User: The target is PTS galactitol transporter subunit IIB, from the Terrabacteria group.

Target sequence: MKTIIVACGGGIATSATTATKINGRLDDMGLSGKAKAEAVDIKSLDMFMNTADLYVSVTPMARGQQEYPIPTVSGIPFLTGIGADQAMQQIVELLKLK

Starting antibody Fv, numbered sequentially along each chain: VH: QVQLVQSGAEVKKPGASVKVSCKGSGYTIKYTEIHWVRQAPGQRLEWIGEIFPSTGKTKYNQKFKGRVTLTVDISASTAYMELSSLRSEDTAVYYCARFEFKHYWFLTFGIWGQGTLVTVSS VL: DVVMTQSPLSLPVTPGEPASISCRSSQSLDTDYGYIQLNWYLQKPGQSPQLLIYGVPFLDSGVPDRFSGSGSGTDFTLKISRVEAEDVGVYYCMQESRYPPTFGQGTKVEIK

Predicted complex (target, then binder):
């Protein structure tokens, strides 16, 4: 079971919405048994870096900010709908779910 | 290098259809959204629709609903836009564009085809 | 649809002088996650559009730092600190936060 963590600087509600949309797409693809997305508080993000398999970020990174130790992708397409299919495919590939 | 190469200019009469091709090279077309945008003379850029090649899933601008069909031939690495029931106001340059991450937070039209002029005249 | 309105529509400039282009949206583009999906494209004569700025302030790779983007809510600005001859063309703002993605009318920048 792969763990996807989702965090947003605007609060847990946006992260929870994003996680729900990712989990719905995993279900639609028949992958709900292989991965699960969970929203976490951005202030707690570092606590999950050793246990999570992928980070979905809804917070813009400042230029020059250090990258995280796990694969990281944008969550914004899941909020707008624009590019969501492509973003979801990127997650599937990075986690090797197929 | 990543490129999108479109089919050549077309002249059509009102009521006809046109099918514009967009061949991608230098990347795997299957997992990258292709968007279509047009520009009529002296007018703004106008989004037509999008297709995700892997599933064939499309979304269209309501303005073109019922007249536009987007398809992809994955084995040929080619996307197609067909516009039917042409009118003179459909005279425009039609672009395909690849939707890509500029950074892992930003998804936008990064690579554009060269454009295809479609002229509709009686 | 979100209507994007640019001003001015024509902007004659002298090389070496600054230039400023305004873009206004019919709806706020603000988000609770701090990222605004407002981009700028340049279409040089006879070419397809090219990305300059994405997500309001972020320059695309290879874009000179004389270009800058700013704004929030409904009001956005593209600035060129010192215009060069190669900067001529039509500049478009574009929002991609809501379907359909929409573009401004364009601002034609040309040398006096």

All structures and binding changes here are computational predictions, not observations.

The first candidate is H:E33R (H: is the heavy chain, L: the light, and target residues have no prefix). In CDR-H1, H:E33 lies against G83 and Q86, near D85. True or false: this is predicted to bind less tightly than the start.

Advisor: True, far less tightly. Arginine might seem suited to the acidic D85, but no reliable binding arrangement emerges, so contacts cannot explain the loss. The start remains the incumbent, the best design so far.

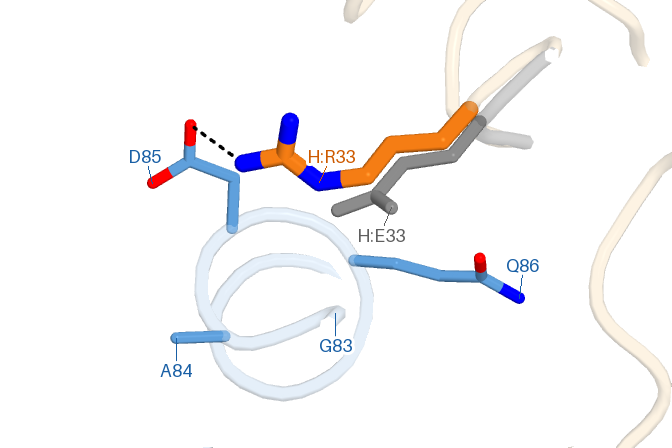
H:E33R near G83, D85 and Q86, with the old side chain gray, the new one orange and target residues blue. Dashes in these pictures mark polar contacts in a single prediction; some don't hold up in repeat predictions, and the text doesn't count them.

User: H:Y31 touches Q89 and E93; in CDR-H3, H:F99 touches I82 and G83, and H:W105 touches P60 and M61. Is combining H:Y31S, H:F99L and H:W105F harmful or helpful?

Advisor: Helpful, by prediction, and all three enter the incumbent. H:S31 and H:L99 only graze the target, while H:F105 spreads across V58, T59, P60, S74 and I76. The smaller ring may fit this largely nonpolar patch better, though its contribution is not isolated.

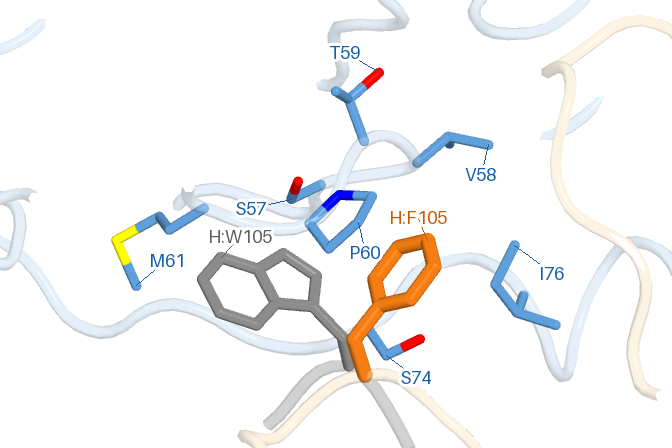
H:W105F beside V58, P60, M61 and I76.

User: Next come H:F105Y on that patch, L:D32E and L:Q37Y in CDR-L1, and framework replacement L:Y54L. L:D32 grazes G10 and T14, L:Q37 meets I76, and L:Y54 has no lasting contact. Is modelled binding tighter than the incumbent's?

Advisor: No, it is predicted to be much weaker. H:Y105 rests on M61 instead, while the edited light-chain positions contact much what they did before. The added hydroxyl may suit the patch poorly, but any of the four replacements could contribute.

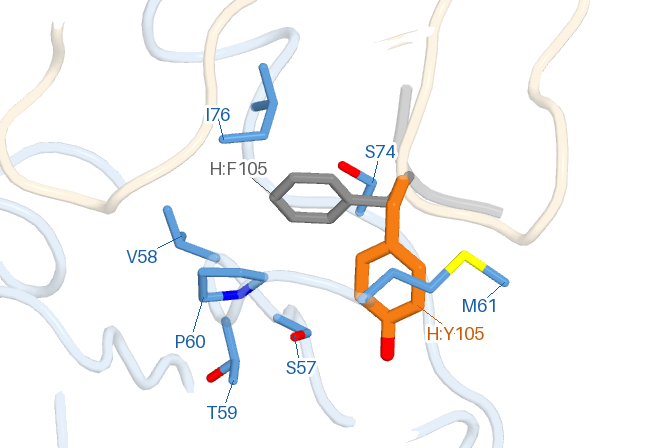
H:F105Y beside P60, M61 and I76.

User: True or false: H:F105S alone, removing the ring from V58, P60 and I76, weakens predicted binding.

Advisor: True, it is expected to bind less tightly. Serine keeps the backbone hydrogen bond to S74 but reaches none of the other patch residues, suggesting that the ring's nonpolar packing matters.

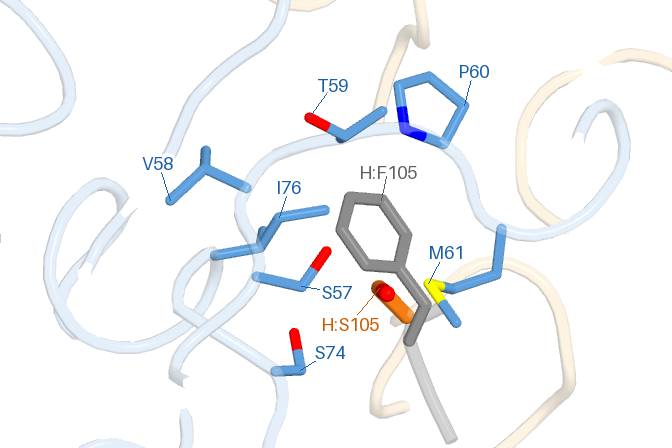
H:F105S beside V58, P60 and S74.

User: In CDR-H2, H:K57 forms a salt bridge with D85. H:F101 touches P77, and L:Y33 touches T14, V58, I76 and L79. Are H:K57T, H:F101L and L:Y33M together harmful or helpful?

Advisor: Very harmful, the model suggests. The salt bridge disappears, H:L101 makes no stable contact, and L:M33 trades I76 for C8. H:F105 also loses much of its packing. Lost charge pairing and lost aromatic surface may both count.

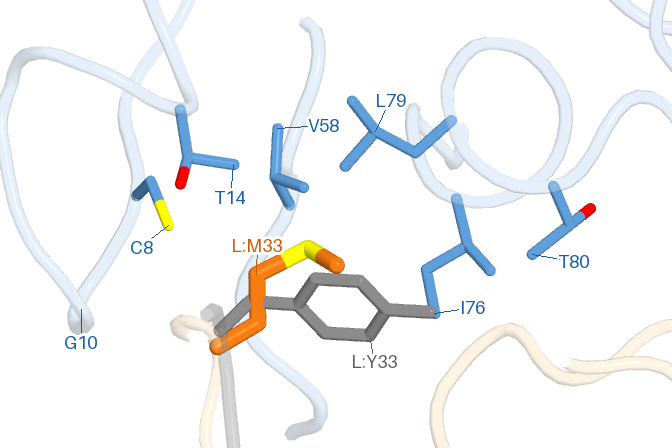
L:Y33M among C8, T14, V58, I76 and L79.

User: In CDR-L3, L:R98 only brushes I82. Does L:R98K bind more tightly than the incumbent in the model?

Advisor: No, predicted binding is essentially unchanged, so arginine stays. Lysine keeps the charge and has no persistent contact, as fits a peripheral position.

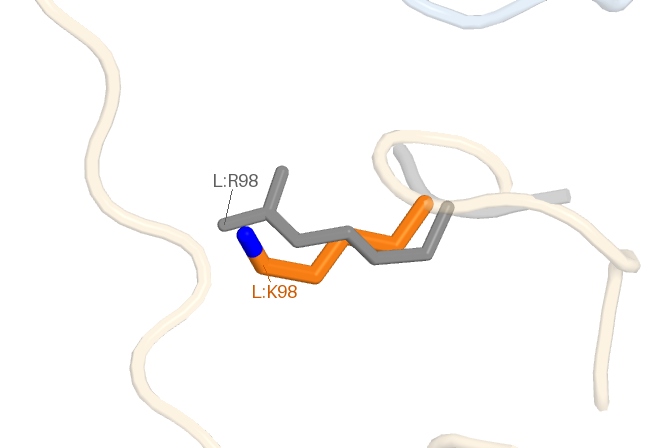
L:R98K, with no target residue close enough to draw.

User: H:T32 touches Q86, H:K57 pairs with D85, and H:F105 covers its patch. True or false: H:T32S, H:K57R and H:F105T together lower computed affinity.

Advisor: True, computed affinity falls. Arginine preserves the salt bridge, but H:S32 hardly reaches Q86 and H:T105 retains only its backbone bond to S74. Losing the ring is a plausible cause, given the H:F105S result.

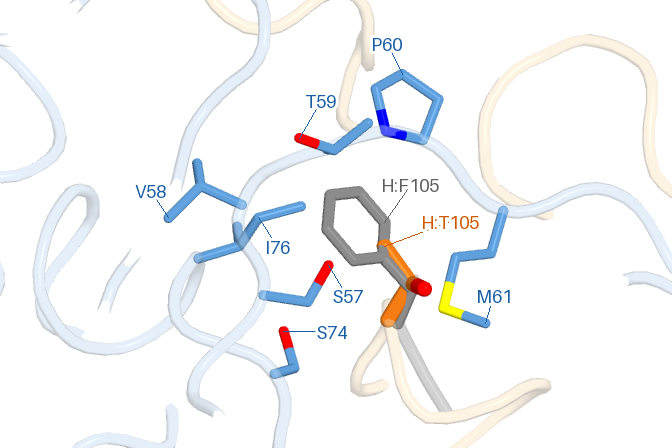
H:F105T beside P60, S74 and I76.

User: In CDR-H2, H:S54 just reaches Q89. Is H:S54L harmful or helpful?

Advisor: Helpful, according to the prediction, and it joins the incumbent. Leucine settles against Q89, probably burying more of that side chain than serine can. Elsewhere, H:S31 gains a hydrogen bond to E93, and the H:L99 backbone gains one to Q86.

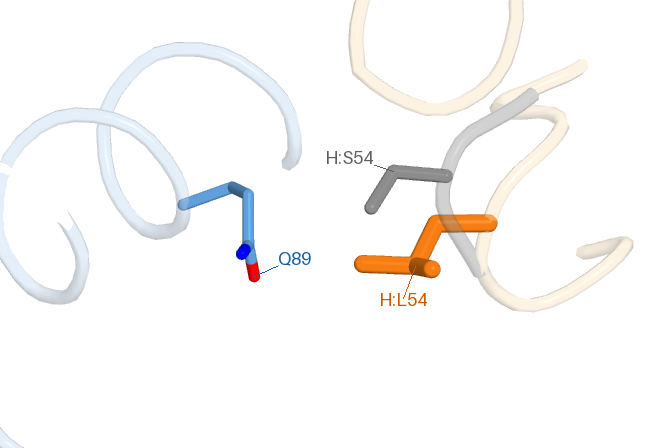
H:S54L next to Q89.

User: Consider H:E33Y, H:F105W and L:S97T. H:E33 contacts G83 and Q86, H:F105 covers its patch, and L:S97 skims T80. Is this candidate expected to bind more tightly?

Advisor: No, modelled binding is far weaker. H:Y33 adds contact with D85, H:W105 misses V58 and T59, and L:T97 still skims T80. The two larger rings may fit poorly, though their effects cannot be separated.

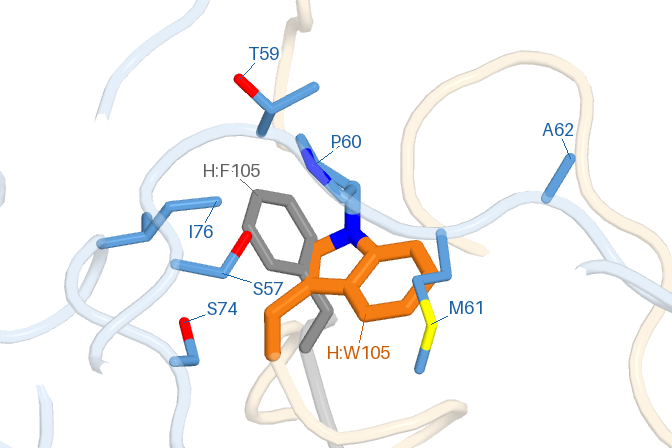
H:F105W beside P60, S74 and I76.

User: H:L54 touches Q89, H:L99 bonds to Q86, and L:Y33 touches V58, I76 and L79. H:Y104 lies against M61, T72 and V73, hydrogen-bonding to the backbones of M61 and S74. True or false: H:L54Y, H:L99H, H:Y104I and L:Y33M together weaken predicted binding.

Advisor: True, and the predicted loss is large. H:Y54 and H:H99 keep their partners, but H:I104 retains only T72, and L:M33 again loses I76. Removing the two tyrosines is a likely, unproven cause.

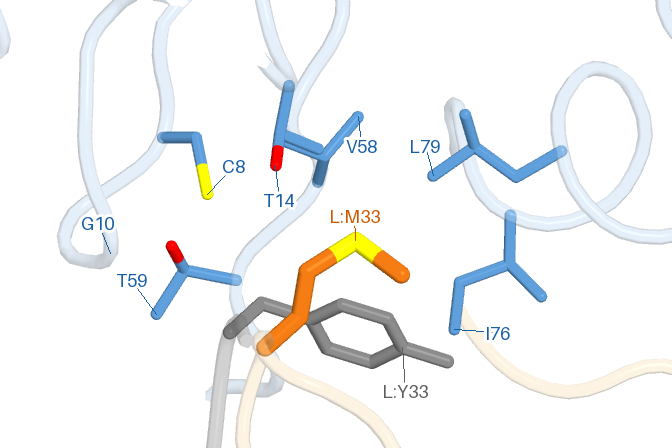
L:Y33M near C8, V58, I76 and L79.

User: H:F52 touches D85, Q86 and Q89, while H:F101 touches S74, P77 and Q86. L:D32 grazes G10 and T14, and L:Y33 covers V58, I76 and L79. Is combining H:F52L, H:F101Y, L:D32H and L:Y33V harmful or helpful?

Advisor: Strongly harmful, by prediction. H:L52 loses Q86, H:Y101 shifts to hydrogen-bond with Q90, and L:H32 merely grazes T14. L:V33 exchanges I76 and L79 for C8 and T14. Poorer coverage of nonpolar residues may outweigh the new bond.

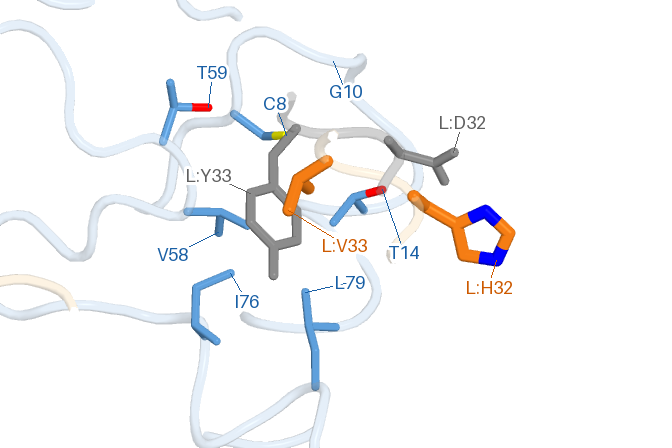
L:Y33V and L:D32H near T14, V58, I76 and L79.

User: In CDR-L1, L:T31 has no stable target contact. Does L:T31I tighten modelled binding?

Advisor: No, predicted binding is weaker. Isoleucine reaches T80, but L:Y33 loses V58, H:F101 loses S74, and H:Y104 loses its bond to M61. The added contact may come at the cost of unsettling existing ones.

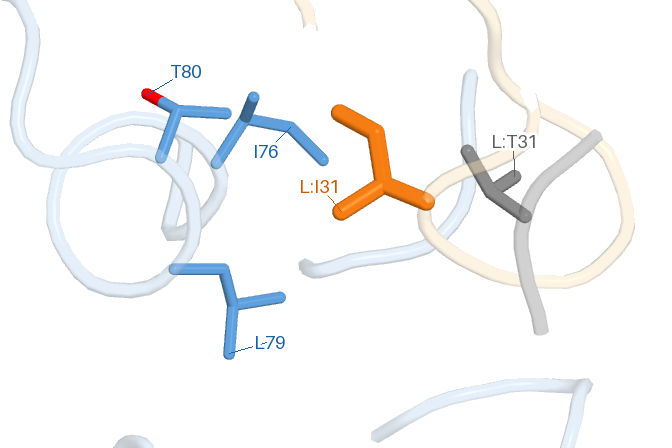
L:T31I near I76, L79 and T80.

User: H:S31 hydrogen-bonds to E93, H:E33 to Q86, and H:Y104 to the M61 backbone. True or false: H:S31Y, H:E33Y and H:Y104F together reduce expected affinity.

Advisor: True, expected affinity drops sharply. H:Y31 touches Q89 without bonding to E93, and H:F104, lacking the hydroxyl, keeps only its backbone pairing with S74. H:Y33 gains a bond to the D85 backbone, but its bulk and the lost polar contacts could each hurt.

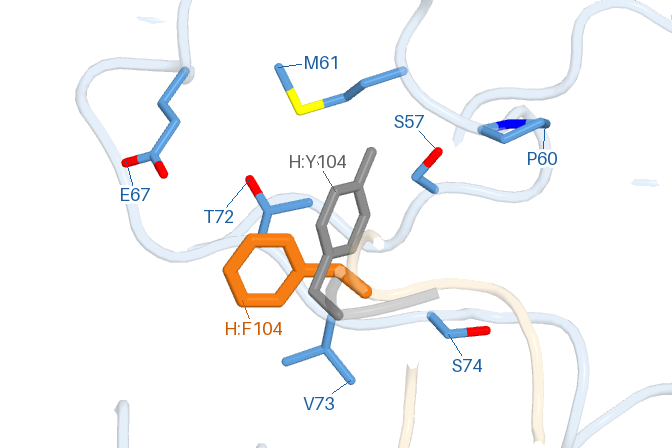
H:Y104F near M61, T72, V73 and S74.

User: Is L:R98Q, replacing the arginine that brushes I82, harmful or helpful?

Advisor: Neither, in the model, so the incumbent stands. Glutamine brushes I82 too, suggesting that the positive charge is dispensable.

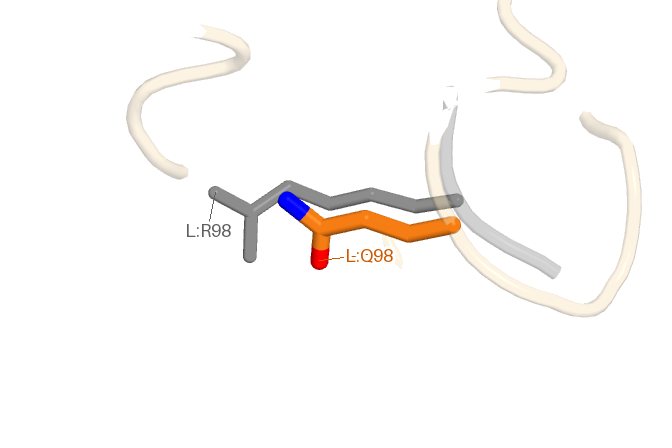
L:R98Q, with no target residue near enough to show.

User: H:F105 spans V58, T59, P60, S74 and I76. Is H:F105L predicted to bind more tightly?

Advisor: No, computed binding is weaker. Leucine keeps only I76 and the backbone bond to S74. Being nonpolar seems insufficient here without the breadth of a flat ring.

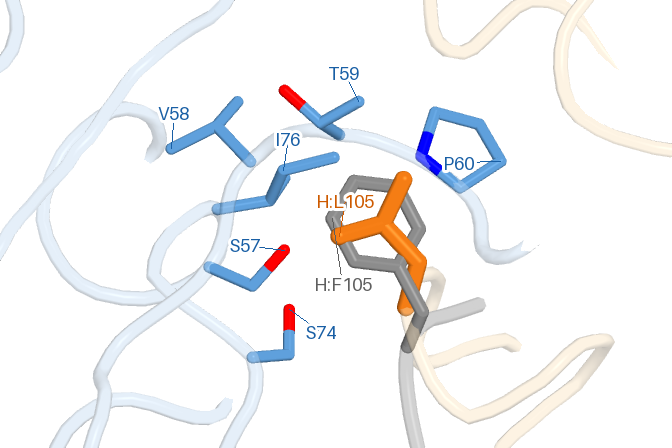
H:F105L beside V58, P60, S74 and I76.

User: H:T32 now barely reaches Q86, H:T108 has no lasting contact, and L:S97 and L:R98 skim T80 and I82, respectively. True or false: H:T32Y, H:T108I, L:S97T and L:R98Q together weaken modelled binding.

Advisor: False; predicted binding is tighter, and all four enter the incumbent. H:Y32 rests against Q86, while the other three gain no contacts. Elsewhere, H:F101 picks up A87, L:Y35 meets I76, and L:F58 meets A62. The tyrosine's longer reach may help, but it is never tested alone.

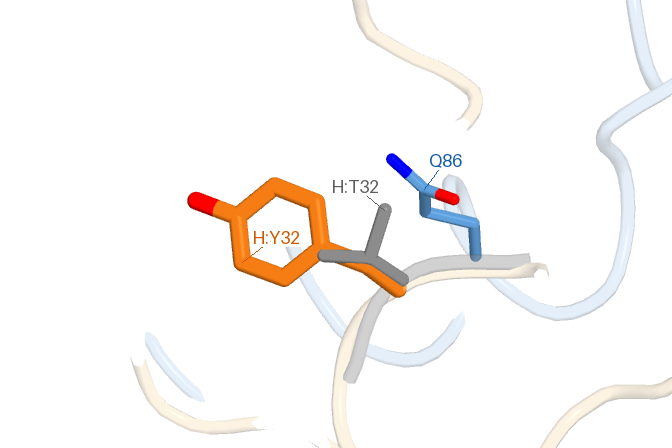
H:T32Y next to Q86.

User: H:E33 and H:F52 both contact Q86 and its neighbors, while L:Y33 covers V58, I76 and L79. Are H:E33D, H:F52N and L:Y33K together harmful or helpful?

Advisor: Severely harmful, by prediction. No dependable complex emerges, so the new contacts are unknown. Removing two rings and placing a charge at a nonpolar surface could plausibly be costly.

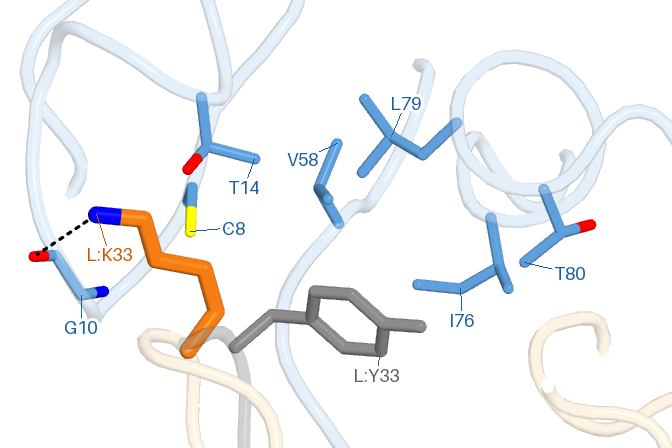
L:Y33K near V58, I76 and L79.

User: In CDR-L2, L:F58 lies against A62 and R63. Does L:F58Y tighten computed binding?

Advisor: No, it is predicted to be about the same, and phenylalanine stays. Tyrosine holds neither contact, which suggests that they contribute little.

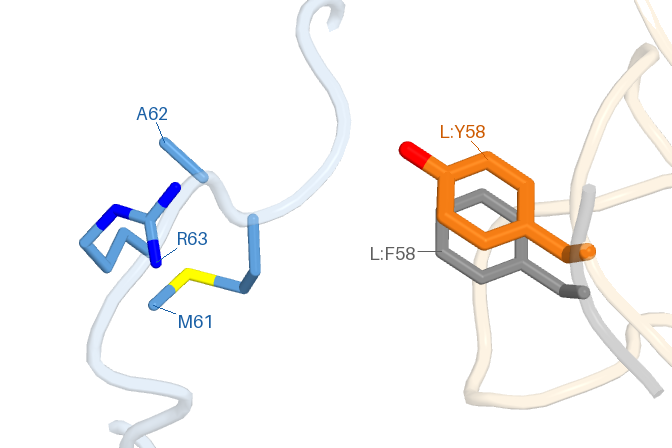
L:F58Y near M61, A62 and R63.

User: Which design is best overall?

Advisor: The incumbent, predicted to bind far better than the start. It carries H:Y31S, H:T32Y, H:S54L, H:F99L, H:W105F, H:T108I, L:S97T and L:R98Q.

Its sequence: VH: QVQLVQSGAEVKKPGASVKVSCKGSGYTIKSYEIHWVRQAPGQRLEWIGEIFPLTGKTKYNQKFKGRVTLTVDISASTAYMELSSLRSEDTAVYYCARLEFKHYFFLIFGIWGQGTLVTVSS VL: DVVMTQSPLSLPVTPGEPASISCRSSQSLDTDYGYIQLNWYLQKPGQSPQLLIYGVPFLDSGVPDRFSGSGSGTDFTLKISRVEAEDVGVYYCMQETQYPPTFGQGTKVEIK

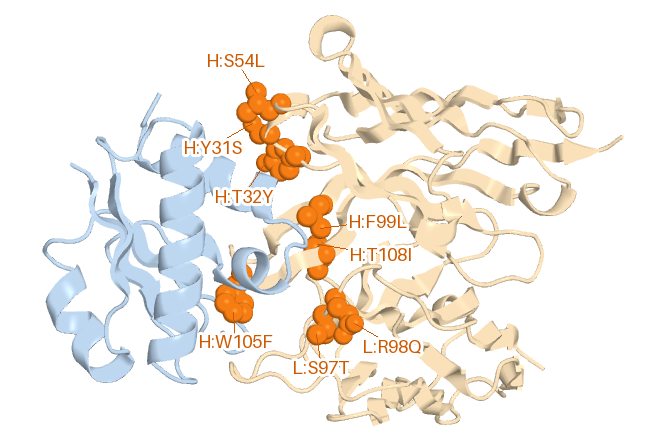
The final complex, with the target pale blue, the binder pale orange and side chains that differ from the start as orange spheres.

User: What does this target want from a binder?

Advisor: The predictions favor aromatic coverage of the nonpolar surface around V58, P60, I76, P77 and L79. Phenylalanine at H:105 is the clearest preference, beating both serine and leucine in single replacements. L:Y33, H:F101 and neighboring H:Y104 also appear worth keeping, though that evidence comes from combined replacements.

Along the helix from D85 to E93, they favor leucine at H:54 against Q89. With less certainty, they support rings at H:32 and H:52 against Q86, a positive charge at H:57 for D85, a small hydrogen-bond donor at H:31 for E93, and glutamate at H:33 despite the nearby like charge.

L:98 tolerates lysine or glutamine, and L:58 tolerates tyrosine. The predictions argue against arginine at H:33, smaller side chains at H:105, and extra bulk such as isoleucine at L:31 that gains a contact while disturbing established ones.